Interviewer: What is the target, and what is it known for? Its sequence is: MTDPVAISKKFINELTTAGIPVTKVYLYGSYAKGNAKSYSDIDICIISPNLGKDLVDEMVKLRQISRRVDDRIEALPFGIDDIDNPYDPLAAEIRRFGTQINFSH
The starting binder is an antibody Fv, numbered sequentially along each chain: VH: QVQLQQPGAEVVKPGASVRLSCKASGYFFRTSIINWVKQRPGQGLEWIGNIIPFKGITNHNEKFKSKATLTADTSSSTAYMQLSSLTSDDSAVYYCARANLGKWPLEYWGQGTTLTVSS VL: DVQMTQSPASLSVSVGETVTITCRASENIDKELAWYQQKQGKSPQLLVYAASKLEAGVPSRFSGSGSGTQYSLKINSLQSEDFGSYYCQHVDLRPSTFGSGTKLEIK

In silico complex, binder last:
């Protein structure tokens, strides 16, 4: 059975090892809503002061890291303030339905 | 669920331009990559290019760089491809297909628009 | 740009046979390869991504393999619904390249 929280924590560890400081992490999408299947993507929002500057380059970098953990991970890079953007429907979705992952740094 | 809606057919004259549409529903346009693929009758798939609608960033197969202009309207979740200076070689089915920025295979495909360039 | 060489161009086979389709990249693509099926008159459908991972809902008789420049799609115990065309694709964010296709026909 898929444990998206455990997978998220492994991913956070890999990000930290790669030099990406992680401030907050949200699980969102079907796993946060409780309707995921075993093949469902694991949608993870990473909030970092080093992210939110170039979506394309950052998603490429995050993808290279997530492949070492689980190919179902779809990582979304947010800067510190992006989660609070009232005009971003994706940020609103994460605020409304997302599950914050607790982790120690 | 994710759906990509394309008009079924377009008929245009040589030398004209046409704008093909791809309306998406059931997903967040911000993290999408919309790809365009050409298929002539009885032939294989040819990648034209893509657009990252949130950033307006486009990439083209060099063969199509002067033929195709890719745009998107994020408020209507619609991607567009304009084909210019049409010839009979442009007669084909044109598909739009969606990938996610974090996972690039083309998971969702439109039904395709059959373009006929005819005198 | 990466060139994809797909073979064979066509195959004539019977239901129940095992089929292998190959795709060679002009350079190492590090498993950034997808396989698509296109049935006559329909849109392509994703079968395999990351060279070997099955898309949701794809029957287990399909399998992908390979690394570096050499990749294969295998169909075990072919079913009547498996006839059609198959395409490999080097999957990249910016440029993206399809193989020429393999038409799988009833013998």
């Amino acid at each position: 059975m898929t444990d998206p929280v455990a997978i998220s924590k492994k991913f956070i560890n890999e990000l930290t090892t790669a030099g990406i400081p992680v401030t907050k992490v949200y699980l969102y999408g079907s796993y946060a809503k409780g309707n995921a299947k075993s093949y469902s993507d694991i949608d993870i929002c990473i909030i970092s002061p080093n992210l939110g500057k170039d979506l394309v380059d950052e998603m490429v970098k995050l993808r290279q890291i997530s492949r070492r953990v689980d190919d179902r991970i779809e990582a979304l890079p947010f800067g510190i303030d992006d989660i609070d953007n009232p005009y971003d429907p994706l940020a609103a979705e994460i605020r409304r339905f997302g599950t914050q992952i607790n982790f120690s740094h | 669920q994710v759906q990509l809606q394309q008009p079924g057919a377009e008929v245009v004259k040589p030398g004209a331009s046409v704008r093909l549409s791809c309306k998406a529903s059931g997903y967040f346009f911000r993290t999408s990559i919309i790809n365009w693929v050409k298929q002539r009758p009885g032939q294989g798939l040819e990648w034209i290019g893509n657009i990252i609608p949130f950033k307006g960033i486009t990439n083209h197969n060099e063969k199509f760089k002067s033929k195709a202009t890719l745009t998107a309207d994020t408020s209507s979740s619609t991607a567009y491809m304009q084909l210019s200076s049409l010839t009979s070689d442009d007669s084909a089915v044109y598909y739009c297909a969606r990938a996610n920025l974090g996972k690039w295979p083309l998971e969702y495909w439109g039904q395709g628009t059959t373009l006929t360039v005819s005198s | 740009d990466v060139q994809m060489t797909q073979s064979p161009a066509s195959l004539s086979v019977s239901v129940g046979e095992t089929v292998t389709i190959t795709c060679r990249a002009s350079e190492n693509i590090d498993k950034e390869l997808a396989w698509y099926q296109q049935k006559q008159g329909k849109s392509p459908q994703l079968l395999v991504y990351a060279a070997s991972k099955l898309e949701a809902g794809v029957p287990s008789r399909f399998s992908g393999s390979g690394s570096g420049t050499q990749y294969s799609l295998k169909i075990n115990s072919l079913q009547s619904e498996d006839f059609g065309s198959y395409y490999c694709q080097h999957v990249d964010l910016r440029p993206s390249t399809f193989g020429s296709g393999t038409k799988l026909e009833i013998k």

Designer: The target is a polymerase, beta-like protein region protein from the Microgenomates group, and the sequence may be one domain of it. Nothing here is measured in a lab: a structure prediction model supplies the poses, and its view of the interface decides how each effect is called. Whether any of these antibodies really binds is unknown.

Interviewer: What does the site look like?

Designer: It is mixed. Target Leu55, Val56, Met59, Val60, Leu76 and Leu90 offer greasy surface. Around them lie acids, including target Asp41, Asp57, Asp71, Glu74, Asp82 and Asp88, and bases such as target Arg63 and Arg67. The starting design places VH Trp104 on target Val60 and Arg63, and VL Glu32 in salt bridges with target Arg63 and Arg67.

Interviewer: Take VL p.Lys53Asn, in CDR-L2. The lysine packs on target Asp71 and forms a salt bridge with it. Does predicted binding survive the mutation intact?

Designer: Yes, and it improves by a large margin in the prediction, so Asn53 joins the baseline. The asparagine only grazes target Asp71 and Arg72, but the whole pose shifts. VH Arg30 now reaches target Leu55, VH Thr31 reaches target Met59, and VH Lys55 pairs with target Asp54. VL Leu93 loses target Val56, and VL Arg94 loses its salt bridge with target Asp57. The local contact gets weaker, so the gain probably comes from the new pose.

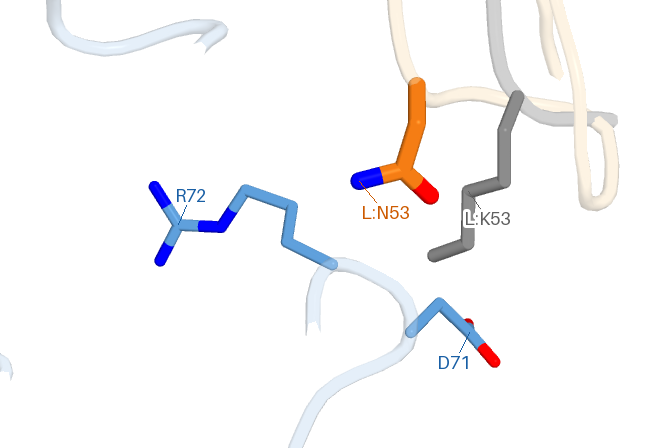
VL p.Lys53Asn near target Asp71 and Arg72, with the old side chain in gray, the new one in orange and target residues in blue. Each close-up shows one of several predicted models, with close polar atoms joined by dashes; the discussion ignores those that don't recur across predictions.

Interviewer: Next is VH p.Lys55Arg, in CDR-H2. In the baseline this lysine forms salt bridges with target Asp54 and Asp57 and packs on target Val56. Statement: the mutation would impair predicted recognition of the target. True?

Designer: True, recognition is predicted to be impaired, and the baseline keeps its lysine. The arginine packs on target Leu55 and pairs with target Asp82 instead. The positive charge is kept, but one acidic partner replaces two, which may be the cost in this pose.

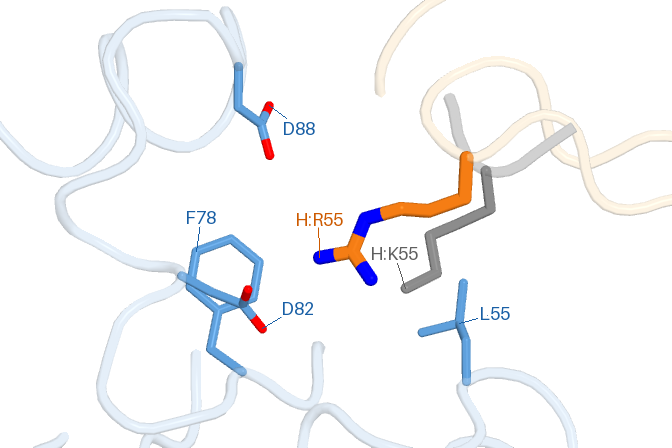
VH p.Lys55Arg near target Leu55, Phe78, Asp82 and Asp88, with the old binder laid onto the new pose.

Interviewer: What about VH p.Arg30Gly, in CDR-H1? The arginine packs on target Leu55 and forms a salt bridge with target Asp88. Tighter or looser predicted binding?

Designer: Looser, according to the prediction, so Arg30 stays. The glycine makes no steady contact with the target. Having no side chain, it cannot replace the charge pair, which is the likely reason.

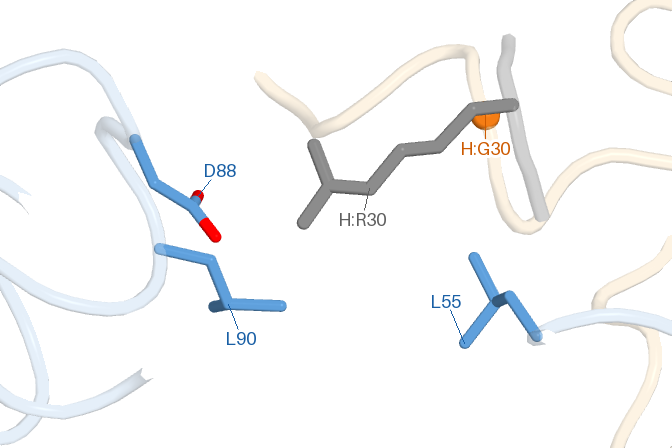
VH p.Arg30Gly near target Leu55, Asp88 and Leu90.

Interviewer: Now a triple mutant: VH p.Phe28Val/p.Leu101Phe with VL p.Glu32Leu. In the baseline, VH Phe28 packs on target Leu90, VH Leu101 packs on target Val56 and Met59, and VL Glu32 pairs with target Arg63 and Arg67. Does the mutant leave predicted binding unchanged?

Designer: No, predicted binding goes down, and steeply, so none of the three is kept. The model settles on no trustworthy arrangement, which leaves no new contacts to read. Leucine cannot form salt bridges with two arginines, so VL p.Glu32Leu is a plausible contributor, but the three mutations cannot be separated here.

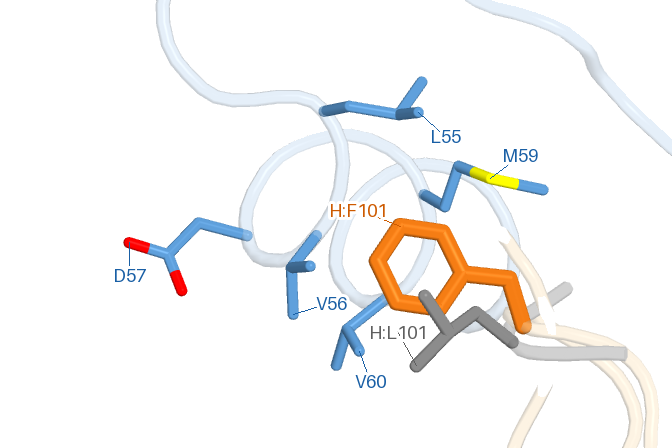
VH p.Leu101Phe near target Leu55, Val56, Asp57, Met59 and Val60, laid onto the pose of the earlier design.

Interviewer: Another triple, all in VH: p.Arg30Gly/p.Lys55Arg/p.Asn100Gly. Arg30 and Lys55 have the contacts already described, and Asn100, in CDR-H3, packs on target Glu74 and hydrogen-bonds to it. Does predicted binding survive intact?

Designer: Yes, and it improves greatly in the prediction, so all three enter the baseline. The pose shifts again. Arg55 packs on target Leu55 and now pairs with both target Asp82 and Asp88, while Gly30 and Gly100 only skim target Leu90 and Glu74. VH Phe28 gains target Pro89 and Glu93, and VH Phe54 gains target Leu55. In exchange, VH Thr31 leaves target Met59, and VH Ile52 and Leu101 leave target Val56. Two of these mutations look harmful alone in the earlier pose, so the credit belongs to the set. Arginine between two acids is a likely part of it.

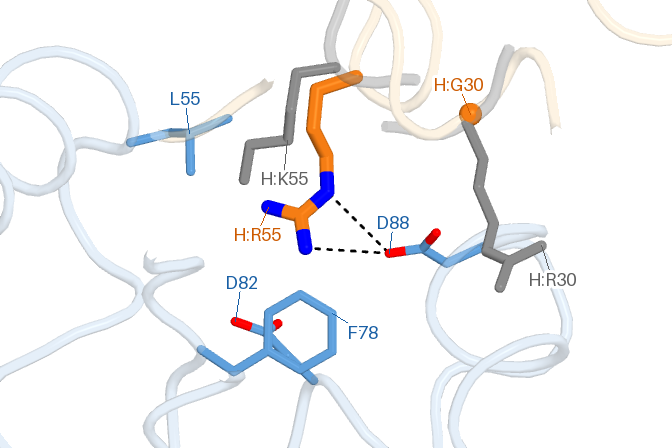
VH p.Arg30Gly/p.Lys55Arg near target Leu55, Phe78, Asp82 and Asp88, with the old binder laid onto the new pose.

Interviewer: VH p.Leu101Phe returns, this time alone. In the new baseline Leu101 packs on target Met59, and its backbone hydrogen-bonds to target Glu74. Statement: the mutation would impair predicted recognition. True?

Designer: True, recognition is predicted to be badly impaired, and leucine stays. The phenylalanine keeps the backbone bond and touches target Met59, Leu76 and Leu90, so it has more contacts of its own. However, VH Lys103 loses target Arg63 and VL Leu93 loses target Val60. The larger ring probably crowds its neighbors.

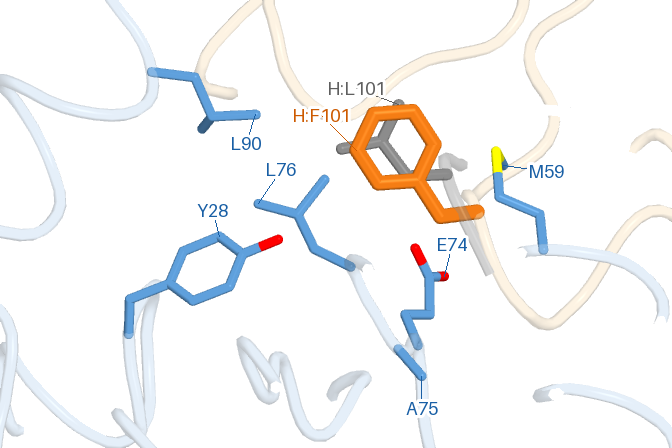
VH p.Leu101Phe near target Tyr28, Met59, Glu74, Ala75, Leu76 and Leu90.

Interviewer: Next door is VH p.Gly102Tyr. The glycine's backbone hydrogen-bonds to target Glu74. Tighter or looser in the prediction?

Designer: Much looser, as modelled, so the glycine stays. The tyrosine packs on target Met59, Leu62, Arg63, Glu74 and Ala75, and its side chain hydrogen-bonds to the backbone of target Met59 and Ala75. Elsewhere, VH Phe28 loses target Pro89 and Glu93, and VH Arg55 loses its salt bridge with target Asp82. The likely problem is bulk where glycine had none.

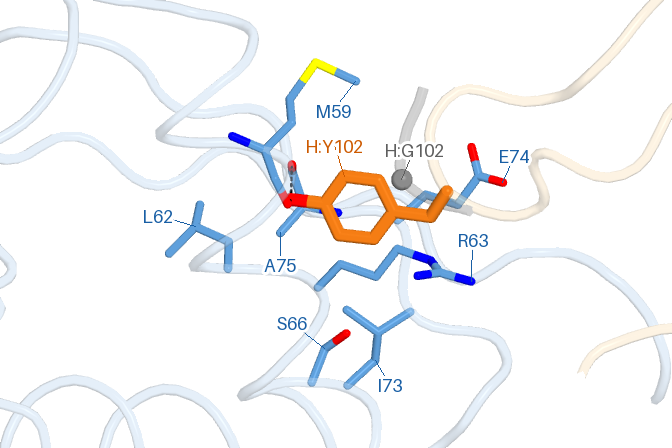
VH p.Gly102Tyr near target Met59, Leu62, Arg63, Ser66, Ile73, Glu74 and Ala75.

Interviewer: On to CDR-L3 and VL p.Arg94Thr. In the current baseline this arginine packs on target Val56 and again forms a salt bridge with target Asp57. Does the mutation leave predicted binding unchanged?

Designer: No, predicted binding goes down sharply, and the arginine is retained. The threonine just brushes target Val56, and VH Phe54 loses target Leu76. Threonine is short and uncharged, so the lost pairing with target Asp57 is the likely reason.

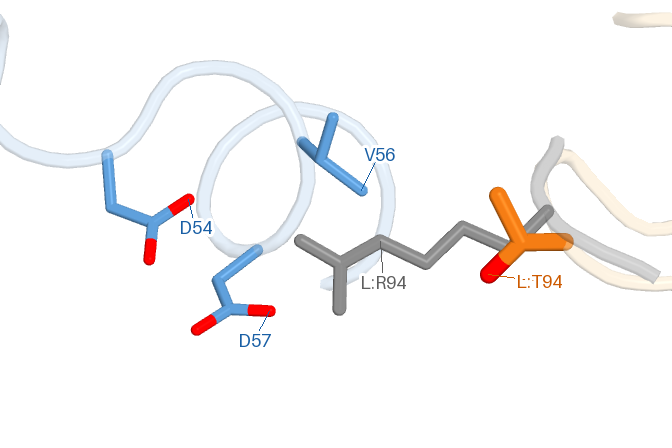
VL p.Arg94Thr near target Asp54, Val56 and Asp57.

Interviewer: Then a VH triple, p.Phe28Leu/p.Leu101Val/p.Gly102Asp. Phe28 packs on target Pro89, Leu90 and Glu93, while Leu101 and Gly102 have the contacts just described. Does predicted binding survive intact?

Designer: No, it weakens greatly in the prediction, and the baseline is unchanged. Leu28 keeps only target Glu93, while Val101 keeps both of Leu101's contacts. Asp102 packs on target Arg63, Glu74 and Ala75 and hydrogen-bonds to target Ser66, yet its negative charge sits close to target Glu74. That repulsion may contribute, though the mutations are not separated. VH Lys103 also loses target Arg63, and VL Asp30 loses its backbone bond to target Arg67.

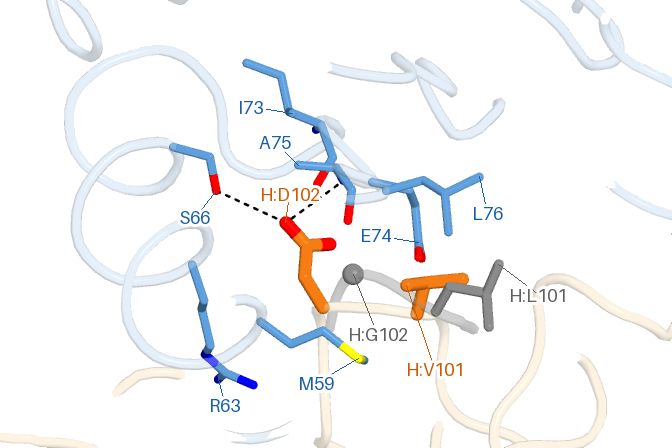
VH p.Leu101Val/p.Gly102Asp near target Met59, Arg63, Ser66, Ile73, Glu74, Ala75 and Leu76.

Interviewer: Another VH set: p.Gly30Asn/p.Ile33Val/p.Glu107Pro. Gly30 grazes target Leu90, Ile33 grazes target Met59, and Glu107 sits near target Asp41, which has the same charge. Statement: this mutant would impair predicted recognition. True?

Designer: Not true; recognition is predicted to improve, and all three mutations carry forward. Asn30 packs on target Pro89, Val33 still grazes target Met59, and Pro107 has no steady contact. VH Ile52 gains target Met59, while VH Phe28 gives up target Pro89, Leu90 and Glu93. Removing a negative charge near target Asp41 may help, but this mutant alone cannot show which mutation matters.

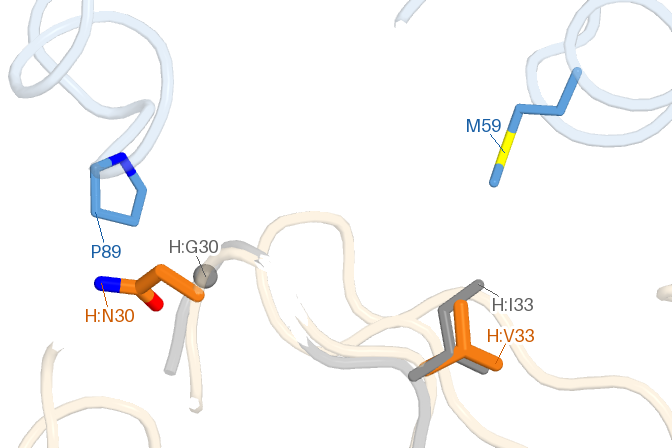
VH p.Gly30Asn/p.Ile33Val near target Met59 and Pro89.

Interviewer: Now VH p.Leu101Phe/p.Lys103Val with VL p.Glu32Gln. Leu101 still packs on target Met59. Lys103 pairs with target Asp41, packs on target Arg63 and Glu74, and hydrogen-bonds to the backbone of target Asp71. Glu32 pairs with target Arg63 and Arg67. Tighter or looser?

Designer: Far looser, by the prediction, and nothing is adopted. Again no dependable pose emerges, so the new side chains cannot be placed. Valine and glutamine are both uncharged, so the salt bridges at the two positions are no longer possible. That probably hurts, although p.Leu101Phe is also present.

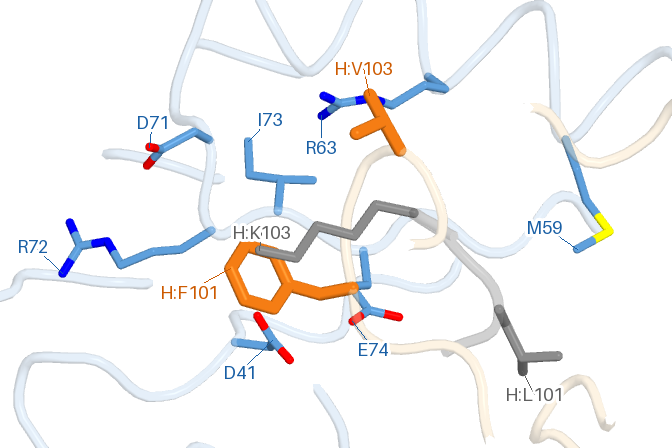
VH p.Leu101Phe/p.Lys103Val near target Asp41, Met59, Arg63, Asp71, Arg72, Ile73 and Glu74, laid onto the pose of the earlier design.

Interviewer: What if VH p.Asn30Gly is made alone, given that Asn30 packs on target Pro89? Does it leave predicted binding unchanged?

Designer: Yes, essentially unchanged in the prediction, and the baseline keeps asparagine. Gly30 skims target Leu90, while VH Phe28 regains target Pro89, Leu90 and Glu93. One set of contacts seems to stand in for the other.

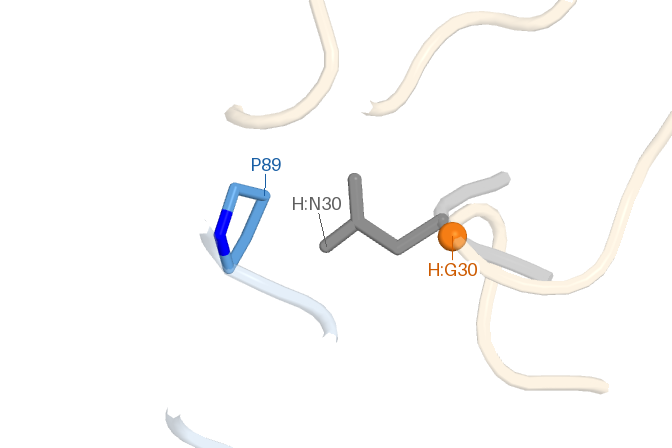
VH p.Asn30Gly near target Pro89.

Interviewer: The same mutation also comes in a trio, VH p.Asn30Gly/p.Val33Ile/p.Trp104Phe. Val33 grazes target Met59, and Trp104 packs on target Met59, Val60 and Arg63. Does predicted binding survive intact?

Designer: No, it weakens in the prediction, so the trio is dropped. Phe104 touches the same three residues, and Ile33 still grazes target Met59. VH Phe28 and Thr74 gain contacts, but VH Ile52 loses target Met59, VH Lys103 loses target Arg63 and VL Glu32 no longer packs on target Arg67. Since p.Asn30Gly alone is neutral, suspicion falls on the other two. Phenylalanine's smaller aromatic surface is one possible reason.

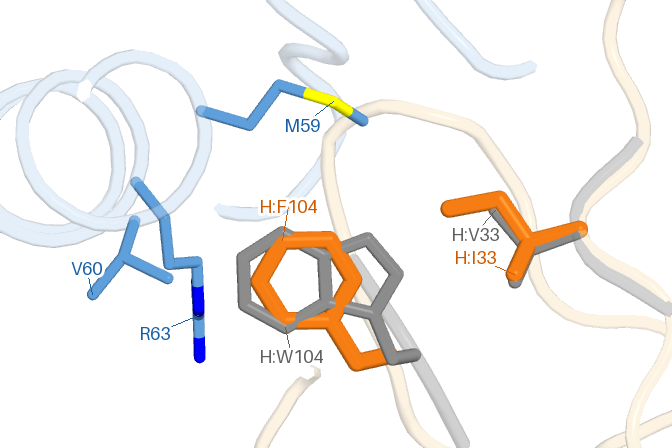
VH p.Val33Ile/p.Trp104Phe near target Met59, Val60 and Arg63.

Interviewer: VL p.Lys31Arg is in CDR-L1, where the lysine has no steady contact with the target. Statement: it would impair predicted recognition. True?

Designer: Not true; recognition is predicted to hold steady, and the baseline stays as it is. The arginine makes no steady contact either, and the charge is the same, so little should change.

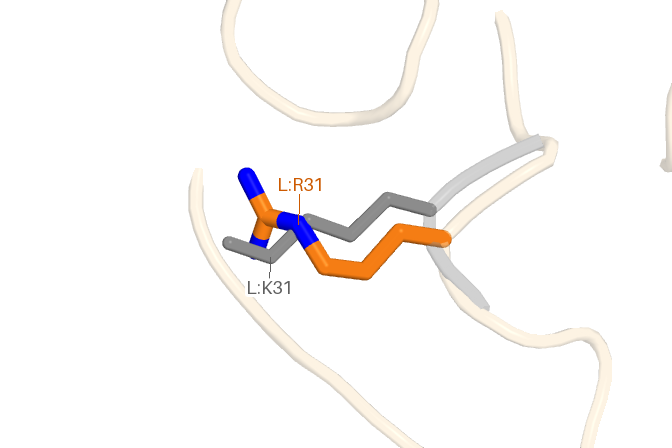
VL p.Lys31Arg, with no target residue close enough to be drawn.

Interviewer: And VH p.Phe54Gly, in CDR-H2? The phenylalanine packs on target Leu55, Leu76, Asp88 and Leu90. Tighter or looser?

Designer: Much looser, the prediction says, so Phe54 remains. The glycine touches nothing steadily, VH Ile52 loses target Leu55, and VH Arg55 loses its salt bridge with target Asp82. Losing a large aromatic side chain from a greasy patch is the likely cause.

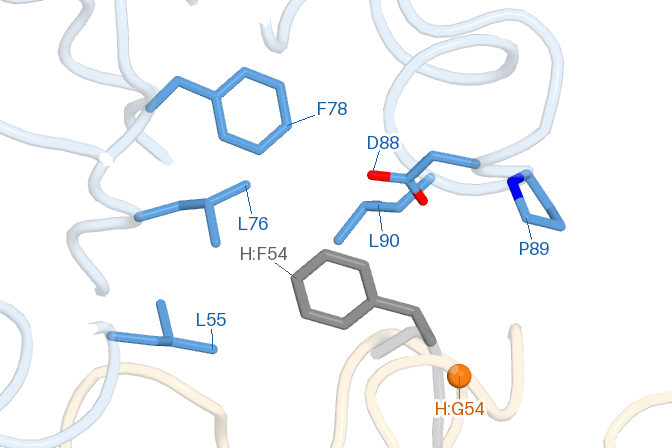
VH p.Phe54Gly near target Leu55, Leu76, Phe78, Asp88, Pro89 and Leu90.

Interviewer: Which design ends up best overall?

Designer: The baseline set by VH p.Gly30Asn/p.Ile33Val/p.Glu107Pro, which also carries VH Arg55, VH Gly100 and VL Asn53. It is predicted to be far better than the starting design, with a confidently modelled interface. The final sequences are: VH: QVQLQQPGAEVVKPGASVRLSCKASGYFFNTSVINWVKQRPGQGLEWIGNIIPFRGITNHNEKFKSKATLTADTSSSTAYMQLSSLTSDDSAVYYCARAGLGKWPLPYWGQGTTLTVSS VL: DVQMTQSPASLSVSVGETVTITCRASENIDKELAWYQQKQGKSPQLLVYAASNLEAGVPSRFSGSGSGTQYSLKINSLQSEDFGSYYCQHVDLRPSTFGSGTKLEIK

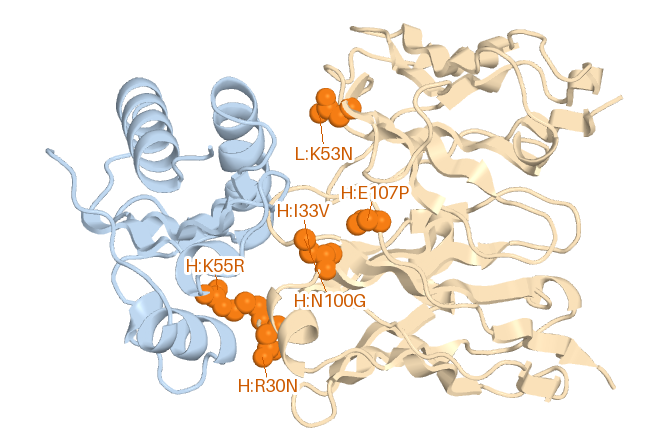
The whole final complex, with the target in pale blue, the binder in pale orange and the side chains that differ from the start as orange spheres.

Interviewer: So what does this target want from a binder?

Designer: The predictions favor a greasy core ringed by matched charges. VH Phe54 should stay large and aromatic over target Leu55, Leu76 and Leu90. Tryptophan is the safer choice at VH 104, though its replacement was only tried in company. VH 101 suits leucine; phenylalanine is unfavorable there even alone, and valine remains unresolved.

For charge, VL Arg94 should be kept for target Asp57. VH Arg55 suits target Asp82 and Asp88 in the final pose, but not in the earlier one. VL Glu32 facing target Arg63 and Arg67, and VH Lys103 facing target Asp41, look worth keeping, with some doubt because they changed only alongside other mutations.

VH 102 should stay glycine: tyrosine is predicted to hurt, and an acid there would face target Glu74. An acid at VH 107, near target Asp41, is also best avoided, though that evidence is shared. VH 30 accepts glycine or asparagine in the later pose, VL 31 accepts lysine or arginine, and VL 53 favors asparagine over lysine. The wider lesson is that a side chain can gain contacts of its own and still weaken the predicted interface around it.